# Antibody loops against a Tox-URI2 domain-containing protein

The target is a Tox-URI2 domain-containing protein.

Target sequence: MLRQRSKIRVSLDDKPAEGYSLRDSETGEVQKYGETTRGERRFGTQKRYSKKYMKENKVDYQKEATGTKKEMHEWQHQKIREYKKVNGRRPPKNKNDY

Starting antibody Fv, numbered sequentially along each chain: VH: QVQLQQPGTDLVKPGASVKLSCKASGYSFTFFVMHWVKQRPGQGLEWIGNINAGRGKTNQNEKFKNKATLTVDKSSSTAYMHLSSLTSEDSAVYYCAILPYPPSYWGQGTTLTVSS VL: DIVMTQSQKFMSTSVGDRVSVTCKASQNSKKRIAWYQQKPGQSPKALIYSASTRRSGVPDRFTGSGSGTDFTLTISDVQSEDLTEYFCEQVKNYRRTFGGGTKLEIK

In silico complex, binder last:
């Protein structure tokens, strides 16, 4: 049985989002897990961070997952907690677990 | 606990190919870049290459460009290295590893013997 | 590309001594150097990363130093279990290079 109302409304939590990692440009190791609803540029390049930021912080952006904002928020928290469990600390650029 | 499980030995004939496996457990498979390292008996460590488990992107030592092909199977959390056109020079221990910054985890290694 | 040279393949030392293992990079590697210990029949174990940062659980007697091209692993108060092999490693642009190794032997 399909609900007709679920097709009409999009909540903020249903907005398309992607989950990503920022990775050290030399080692490839994770520096941050994040999510964004900002989408992508014309050729699929990321819109979350400026070129200046990426160069100054020596990181590369890697798309890891897609889903809704709610799903990617949960995905982000899971990744940070797993990283912390394995490494004893959060990723260097994640300020909290959420 | 993070574990990288590799078969202990493999015996193959010259000219054949082999696909070495490295099964990861205890973490999200796309979490770390997987590296492969060669060590011939009595010799040092030689970096072969790595693979980003999430995207499948690879970086390889040019020496192994035509020898080794790196892949992953995300559904089984397993990394693979295919070695082609085997010679006695390919007889070695092959490790899969997560290299530090941090952490560091190593498989136990697969001893590959190429013999007539 | 970057060559890592450990000029001494063998070094003799005694329990209780202080010994330094050296590693030279062919290009400026800043602090992107790691040190590994490998015991016979075992996989390598990382001791130091970022030239001088000890991994959790590594004894204080292991100290890494250096920046640029010249790097040193110093072992103070050498223990019998330290008489094994040590490798340096650099990372640049996702690529890794190991040094040739240095074996510490009892004198």
């Amino acid at each position: 049985m399909l609900r007709q109302r679920s097709k009409i409304r999009v909540s903020l939590d249903d907005k398309p989002a992607e989950g990503y990692s920022l990775r050290d440009s030399e080692t490839g190791e994770v520096q941050k897990y994040g999510e964004t609803t900002r989408g992508e540029r014309r050729f699929g390049t990321q819109k979350r961070y400026s070129k200046k930021y990426m160069k100054e912080n020596k990181v590369d952006y890697q798309k890891e997952a897609t889903g809704t904002k709610k799903e990617m928020h949960e995905w982000q928290h899971q990744k940070i907690r797993e990283y912390k469990k394995v490494n004893g600390r959060r990723p260097p650029k994640n300020k909290n677990d959420y | 606990q993070v574990q990288l499980q590799q078969p202990g030995t493999d015996l193959v004939k010259p000219g054949a190919s082999v696909k070495l496996s490295c099964k990861a457990s205890g973490y999200s498979f796309t979490f770390f870049v997987m590296h492969w390292v060669k060590q011939r008996p009595g010799q040092g460590l030689e970096w072969i290459g790595n693979i980003n488990a999430g995207r499948g992107k690879t970086n390889q030592n040019e020496k192994f460009k035509n020898k080794a092909t790196l892949t992953v199977d995300k559904s089984s959390s397993t990394a693979y290295m295919h070695l082609s056109s085997l010679t006695s020079e390919d007889s070695a221990v092959y490790y899969c590893a997560i290299l530090p910054y941090p952490p560091s985890y190593w498989g136990q290694g697969t001893t590959l013997t190429v013999s007539s | 590309d970057i060559v890592m040279t450990q000029s001494q393949k063998f070094m003799s030392t005694s329990v209780g001594d202080r010994v330094s293992v050296t590693c030279k990079a062919s290009q400026n590697s800043k602090k992107r150097i790691a040190w590994y210990q490998q015991k016979p029949g075992q996989s390598p174990k990382a001791l130091i990363y970022s030239a001088s940062t000890r991994r959790s659980g590594v004894p204080d007697r292991f100290t890494g130093s250096g920046s640029g091209t010249d790097f040193t692993l110093t072992i103070s108060d050498v223990q019998s279990e330290d008489l094994t092999e040590y490798f340096c490693e650099q990372v640049k642009n996702y690529r890794r290079t190991f040094g040739g190794g240095t074996k510490l032997e009892i004198k």

Every structure here is computed, and every outcome comes from comparing predicted complexes rather than from measurement.

## The heavy-chain loops

Q: What happens with glutamate in place of heavy Pro100, in CDR-H3?

A: The design ranks far lower, and the starting antibody remains the incumbent, the best design so far. Pro100 has no consistent contact with the target, and the variant cannot be placed on the target reliably, so contacts do not explain the loss. Proline restricts the backbone and may help shape this loop.

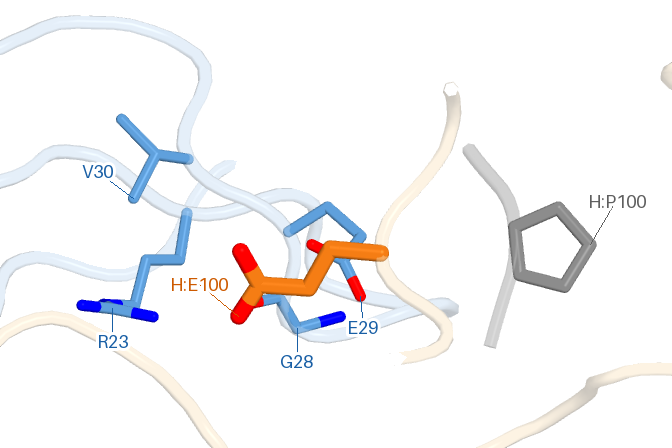
Glutamate (orange) in place of heavy Pro100 (gray), overlaid on the earlier design's pose, with target Arg23, Gly28, Glu29 and Val30 in blue. Throughout, dashed lines are the polar contacts of just the one model drawn; a bond that most other predictions lack is treated as absent in the text.

Q: How does threonine fare in place of heavy Ser28, in CDR-H1?

A: This replacement is predicted to be damaging and is dropped. Ser28 hydrogen-bonds to Lys79 on a target helix, whereas the variant's binding position is uncertain. Threonine retains a hydroxyl, so its extra methyl group may be hard to accommodate.

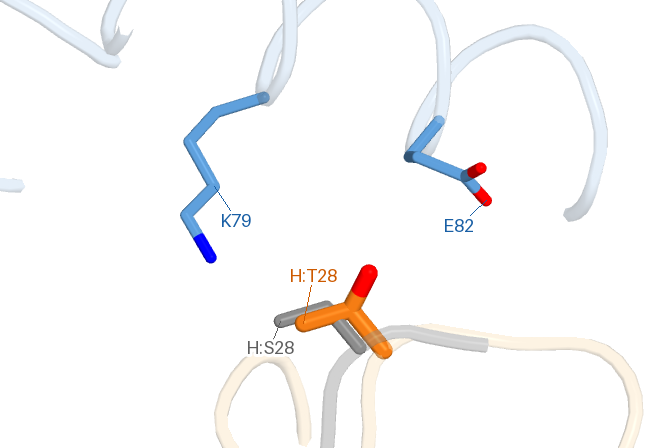
Threonine in place of heavy Ser28, with target Lys79 and Glu82.

Q: What about methionine in place of heavy Val33, in the same loop?

A: Predicted affinity increases, making this the new incumbent. Val33 only grazes target Arg23 and Gly28, and methionine has no consistent partner in this prediction. The gains appear elsewhere: heavy Pro102 rests against target Glu29, and light Tyr49 hydrogen-bonds to target Arg89. The benefit may therefore be indirect.

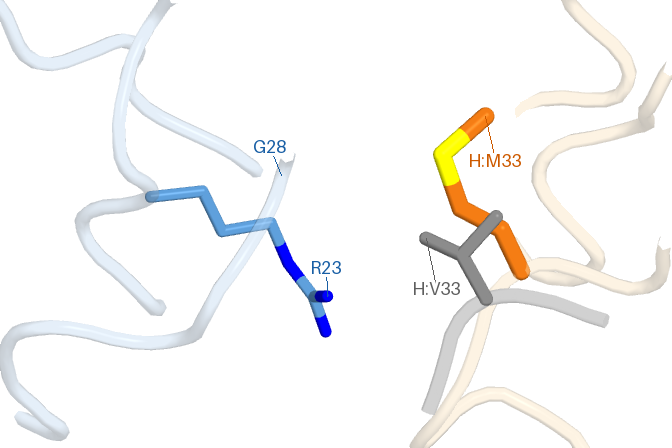
Methionine in place of heavy Val33, with target Arg23 and Gly28.

## CDR-L3 and the target loop around Glu26

Q: What does leucine do in place of light Tyr94?

A: It is expected to give a much weaker binder, and the incumbent stands. Tyr94 lies against target Ser25 and Gly28, pairs its backbone with that of Glu26, and hydrogen-bonds to Asp60. With leucine, no dependable arrangement emerges. A plausible cause is that its hydrocarbon side chain offers Asp60 no polar partner.

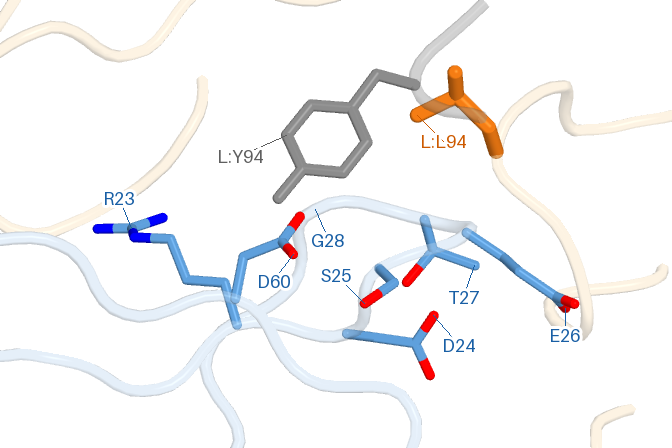
Leucine in place of light Tyr94, with target Arg23 through Gly28 and Asp60.

Q: What does lysine do in place of light Tyr94?

A: The design ranks far higher and becomes the incumbent. Lysine preserves the contacts with target Ser25, Glu26 and Gly28, adds a hydrogen bond to the Ser25 backbone, and forms a salt bridge with Asp60. Light Arg32 also gains a salt bridge to target Glu26, and heavy Phe32 meets target Asn87. Meanwhile, heavy Phe31 loses a contact with target Lys79, and light Tyr49 loses its bond to target Arg89.

The three residues tried here suggest that Asp60 favors a hydrogen-bond donor, especially a positively charged one.

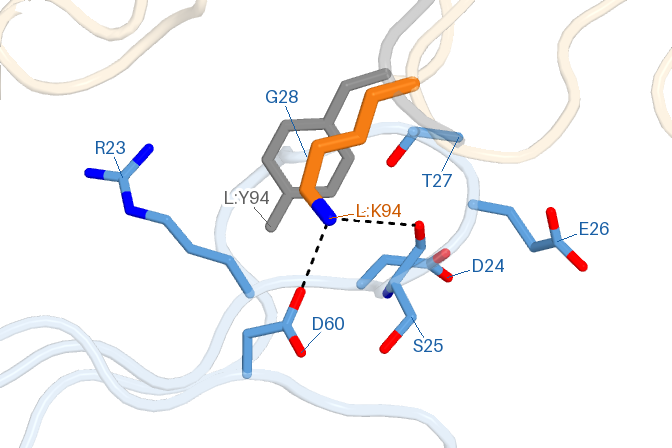
Lysine in place of light Tyr94, with target Arg23 through Gly28 and Asp60.

## CDR-H1 between the target's loop and helix

Q: How does phenylalanine fare in place of heavy Met33?

A: Predicted affinity decreases sharply, so methionine stays. In the current incumbent, Met33 nestles against target Gly28 and Glu29 and makes a backbone hydrogen bond to Glu29. The phenylalanine variant has no trustworthy placement. A rigid ring may be too bulky for a space that accepts small valine and flexible methionine.

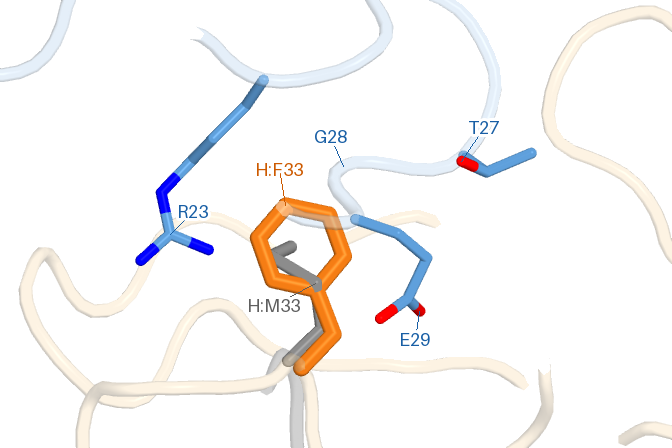
Phenylalanine in place of heavy Met33, with target Arg23, Thr27, Gly28 and Glu29.

Q: What follows from isoleucine in place of heavy Phe31?

A: The replacement is predicted to be advantageous and joins the incumbent. Phenylalanine touches target Tyr33, Glu82 and Tyr83. Isoleucine keeps the latter two and makes a backbone hydrogen bond to target Arg23. Nearby, heavy Ser28 now touches and hydrogen-bonds to target Glu82, while heavy Thr30 bonds to target Lys79. The smaller hydrophobic side chain may let the loop settle closer.

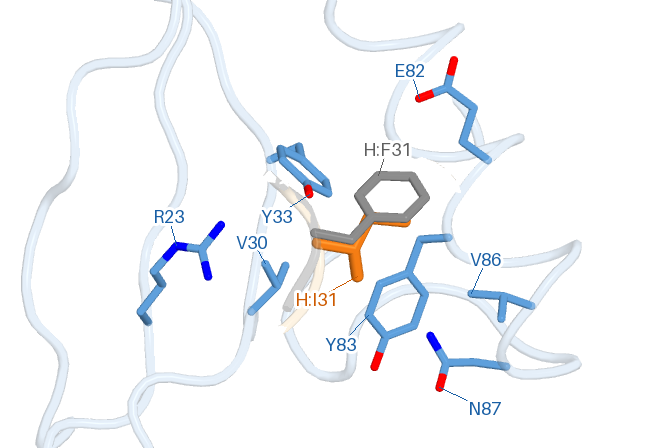
Isoleucine in place of heavy Phe31, with target residues including Arg23, Tyr33, Glu82 and Tyr83.

## The CDR3 loops of both chains

Q: What happens with tyrosine in place of light Lys92?

A: The variant ranks lower and is set aside. Both residues merely brush target Glu26. Light Arg32 gains a salt bridge to target Asp24, and light Lys30 is no longer near the like-charged target Lys58. Both changes look helpful, so the contacts leave this result unexplained.

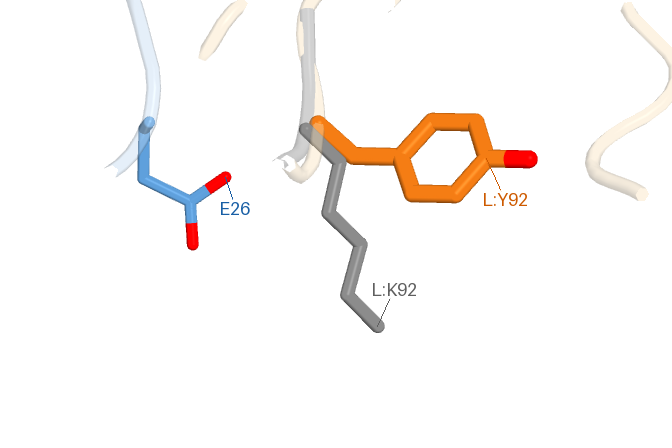
Tyrosine in place of light Lys92, with target Glu26.

Q: How does glutamate in place of heavy Pro100 fare on the current incumbent?

A: Again it is predicted to be severely damaging, and proline stays. Where proline has no lasting contact, glutamate presses against target Glu29, bringing two negative charges together. Heavy Met33 loses its backbone bond to Glu29, and heavy Tyr27 and Ser28 lose their packing against target Val86 and Glu82, respectively. Repulsion is a likely contributor, perhaps alongside a change in loop shape.

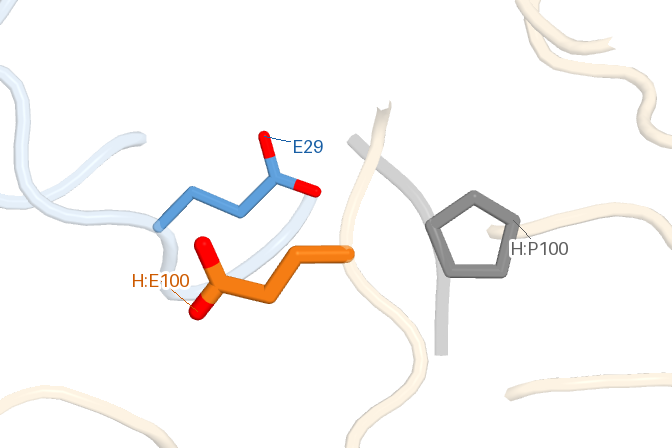
Glutamate in place of heavy Pro100, with target Glu29.

Q: What about glycine in place of light Val91?

A: A much weaker binder is expected, so valine is retained. Val91 sits against target Thr27, a contact that disappears with the side chain. Light Arg32 also loses its salt bridge to target Glu26, and light Lys94 trades its hydrogen bond to target Ser25 for simple packing. Valine may thus help position its neighbors along this target loop.

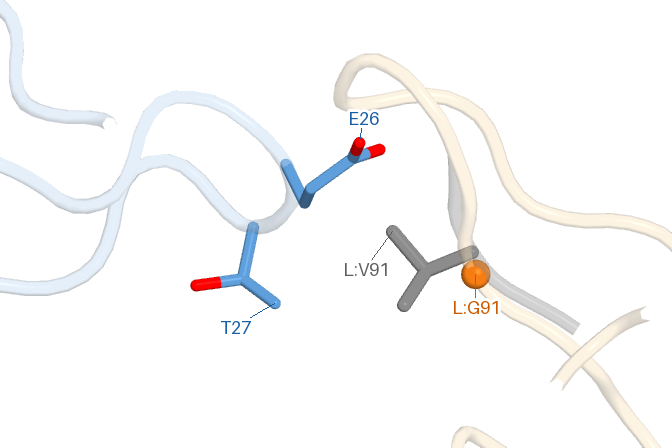
Glycine in place of light Val91, with target Glu26 and Thr27.

Q: What does glutamate do in place of heavy Pro102?

A: Predicted affinity decreases steeply, leaving the incumbent unchanged. Pro102 has no regular target partner at this stage, and glutamate only skims target Asn87 and Arg89. The bond from heavy Met33 to target Glu29 disappears, as does the salt bridge from light Arg32 to target Glu26. This proline, too, may matter through the shape it gives CDR-H3.

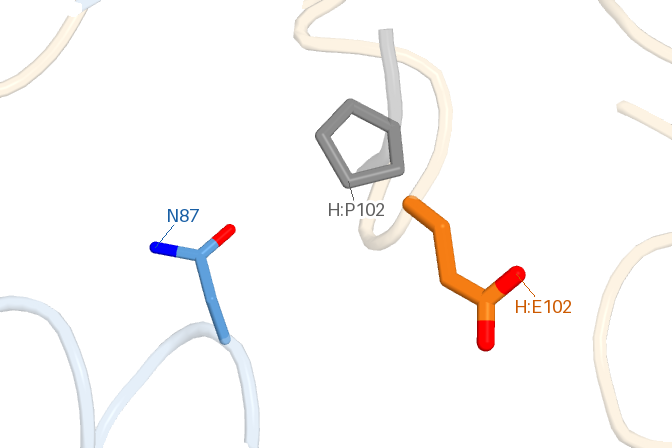
Glutamate in place of heavy Pro102, with target Asn87.

## CDR-H2 and the target strand around Gln62

Q: What follows from valine in place of heavy Gly54?

A: It is predicted to be tolerated, ranking about level, and the incumbent keeps glycine. Gly54 hardly reaches target Gln62, while valine lies against both Gln62 and Glu64. However, heavy Arg55 loses its packing against Gln62, as does heavy Met33 against target Glu29. The gains and losses may cancel.

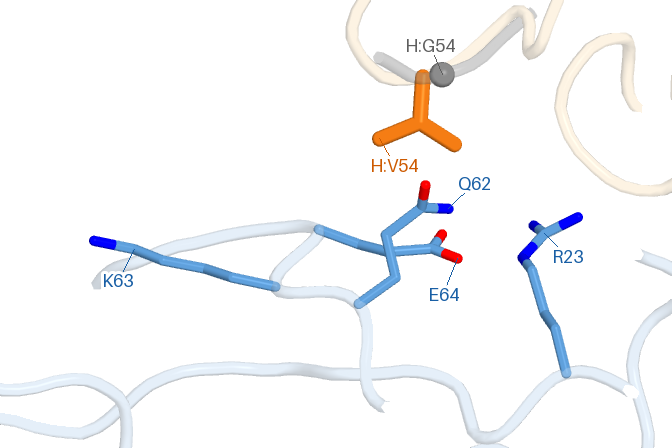
Valine in place of heavy Gly54, with target Arg23, Gln62, Lys63 and Glu64.

## Along CDR-H1 and CDR-L3

Q: How does leucine fare in place of heavy Tyr27?

A: The design ranks far lower and is discarded. Either residue touches target Val86, but with leucine, heavy Ser28 loses both its hydrogen bond and its packing with target Glu82. Heavy Phe32 also parts from target Asn87. The tyrosine may brace CDR-H1 so that its neighbors can reach the helix.

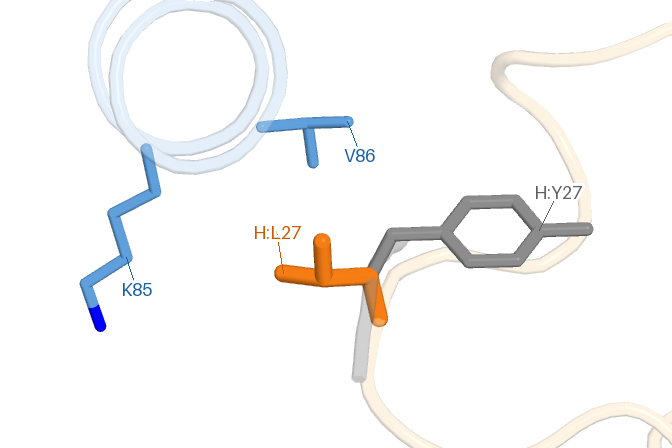
Leucine in place of heavy Tyr27, with target Lys85 and Val86.

Q: What about tyrosine in place of heavy Phe32?

A: This is expected to be a weaker binder, so phenylalanine remains. Phe32 rests on target Val86 and Asn87. Tyrosine keeps the Val86 contact and switches to a hydrogen bond with Asn87, while heavy Tyr27 loses touch with Val86. The new bond apparently does not repay the lost packing.

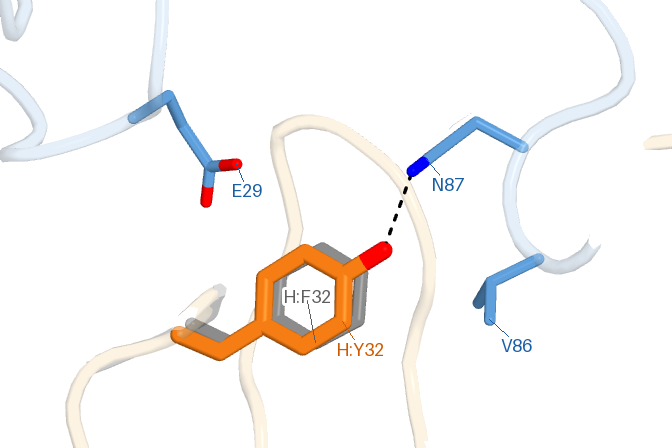
Tyrosine in place of heavy Phe32, with target Glu29, Val86 and Asn87.

Q: What happens with aspartate in place of light Asn93?

A: The replacement is predicted to be highly damaging and is not kept. Asn93 makes a backbone hydrogen bond to target Glu26, and the variant's complex is too uncertain to interpret. Aspartate has nearly the same shape as asparagine, so its negative charge beside Glu26 is a plausible cause.

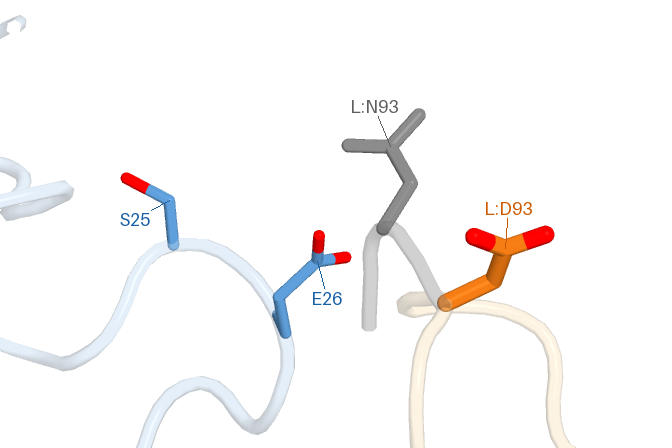
Aspartate in place of light Asn93, overlaid on the earlier design's pose, with target Ser25 and Glu26.

Q: What does tryptophan do in place of heavy Thr30?

A: Predicted affinity decreases greatly, and threonine stays. The backbone hydrogen bond to target Arg23 survives, but the bond to target Lys79 does not. Heavy Ser28 and Phe32 also lose their packing against target Glu82 and Asn87, respectively. Tryptophan lacks threonine's hydroxyl, and its bulk may push the loop off the helix.

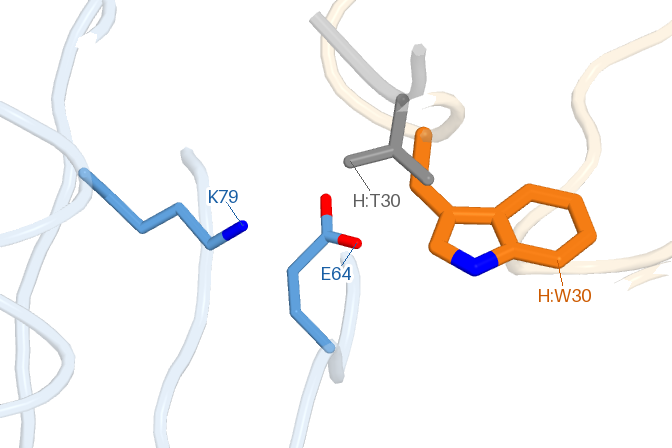
Tryptophan in place of heavy Thr30, with target Glu64 and Lys79.

## The whole interface

The best design carries methionine in place of heavy Val33, isoleucine in place of heavy Phe31 and lysine in place of light Tyr94. It ranks far higher than the start, and its interface is predicted with confidence.

Final sequence: VH: QVQLQQPGTDLVKPGASVKLSCKASGYSFTIFMMHWVKQRPGQGLEWIGNINAGRGKTNQNEKFKNKATLTVDKSSSTAYMHLSSLTSEDSAVYYCAILPYPPSYWGQGTTLTVSS VL: DIVMTQSQKFMSTSVGDRVSVTCKASQNSKKRIAWYQQKPGQSPKALIYSASTRRSGVPDRFTGSGSGTDFTLTISDVQSEDLTEYFCEQVKNKRRTFGGGTKLEIK

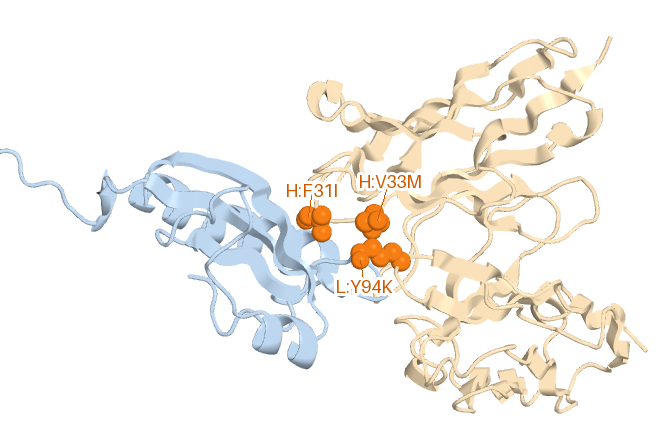
The final complex, with the target pale blue, the binder pale orange and the side chains that differ from the start as orange spheres.

Along the target helix spanning Lys79 to Asn87, the predictions favor a CDR-H1 that combines hydrogen bonds with hydrophobic packing. Heavy Ser28 and Thr30 supply small hydroxyl side chains, Ile31 a compact hydrophobic one, and Tyr27 and Phe32 aromatic rings. Flexible heavy Met33 suits target Gly28 and Glu29, while heavy Asn52 and Arg55 engage target Gln62.

Around target Glu26 and Asp60, they favor positive charge, with light Arg32 and Lys94 forming the respective salt bridges. Lys94 brings the largest single predicted gain. Neutral light Asn93 adds a backbone bond to Glu26, and light Val91 and heavy Tyr101 provide packing against target Thr27.

The predictions argue against acidic residues at heavy 100, heavy 102 or light 93, large rings at heavy 30 or 33, leucine at heavy 27 or light 94, and glycine at light 91. Even an added methyl at heavy 28 or hydroxyl at heavy 32 ranks lower. They also favor keeping heavy Pro100, heavy Pro102 and light Lys92 over the replacements tried, although these residues make little direct contact with the target.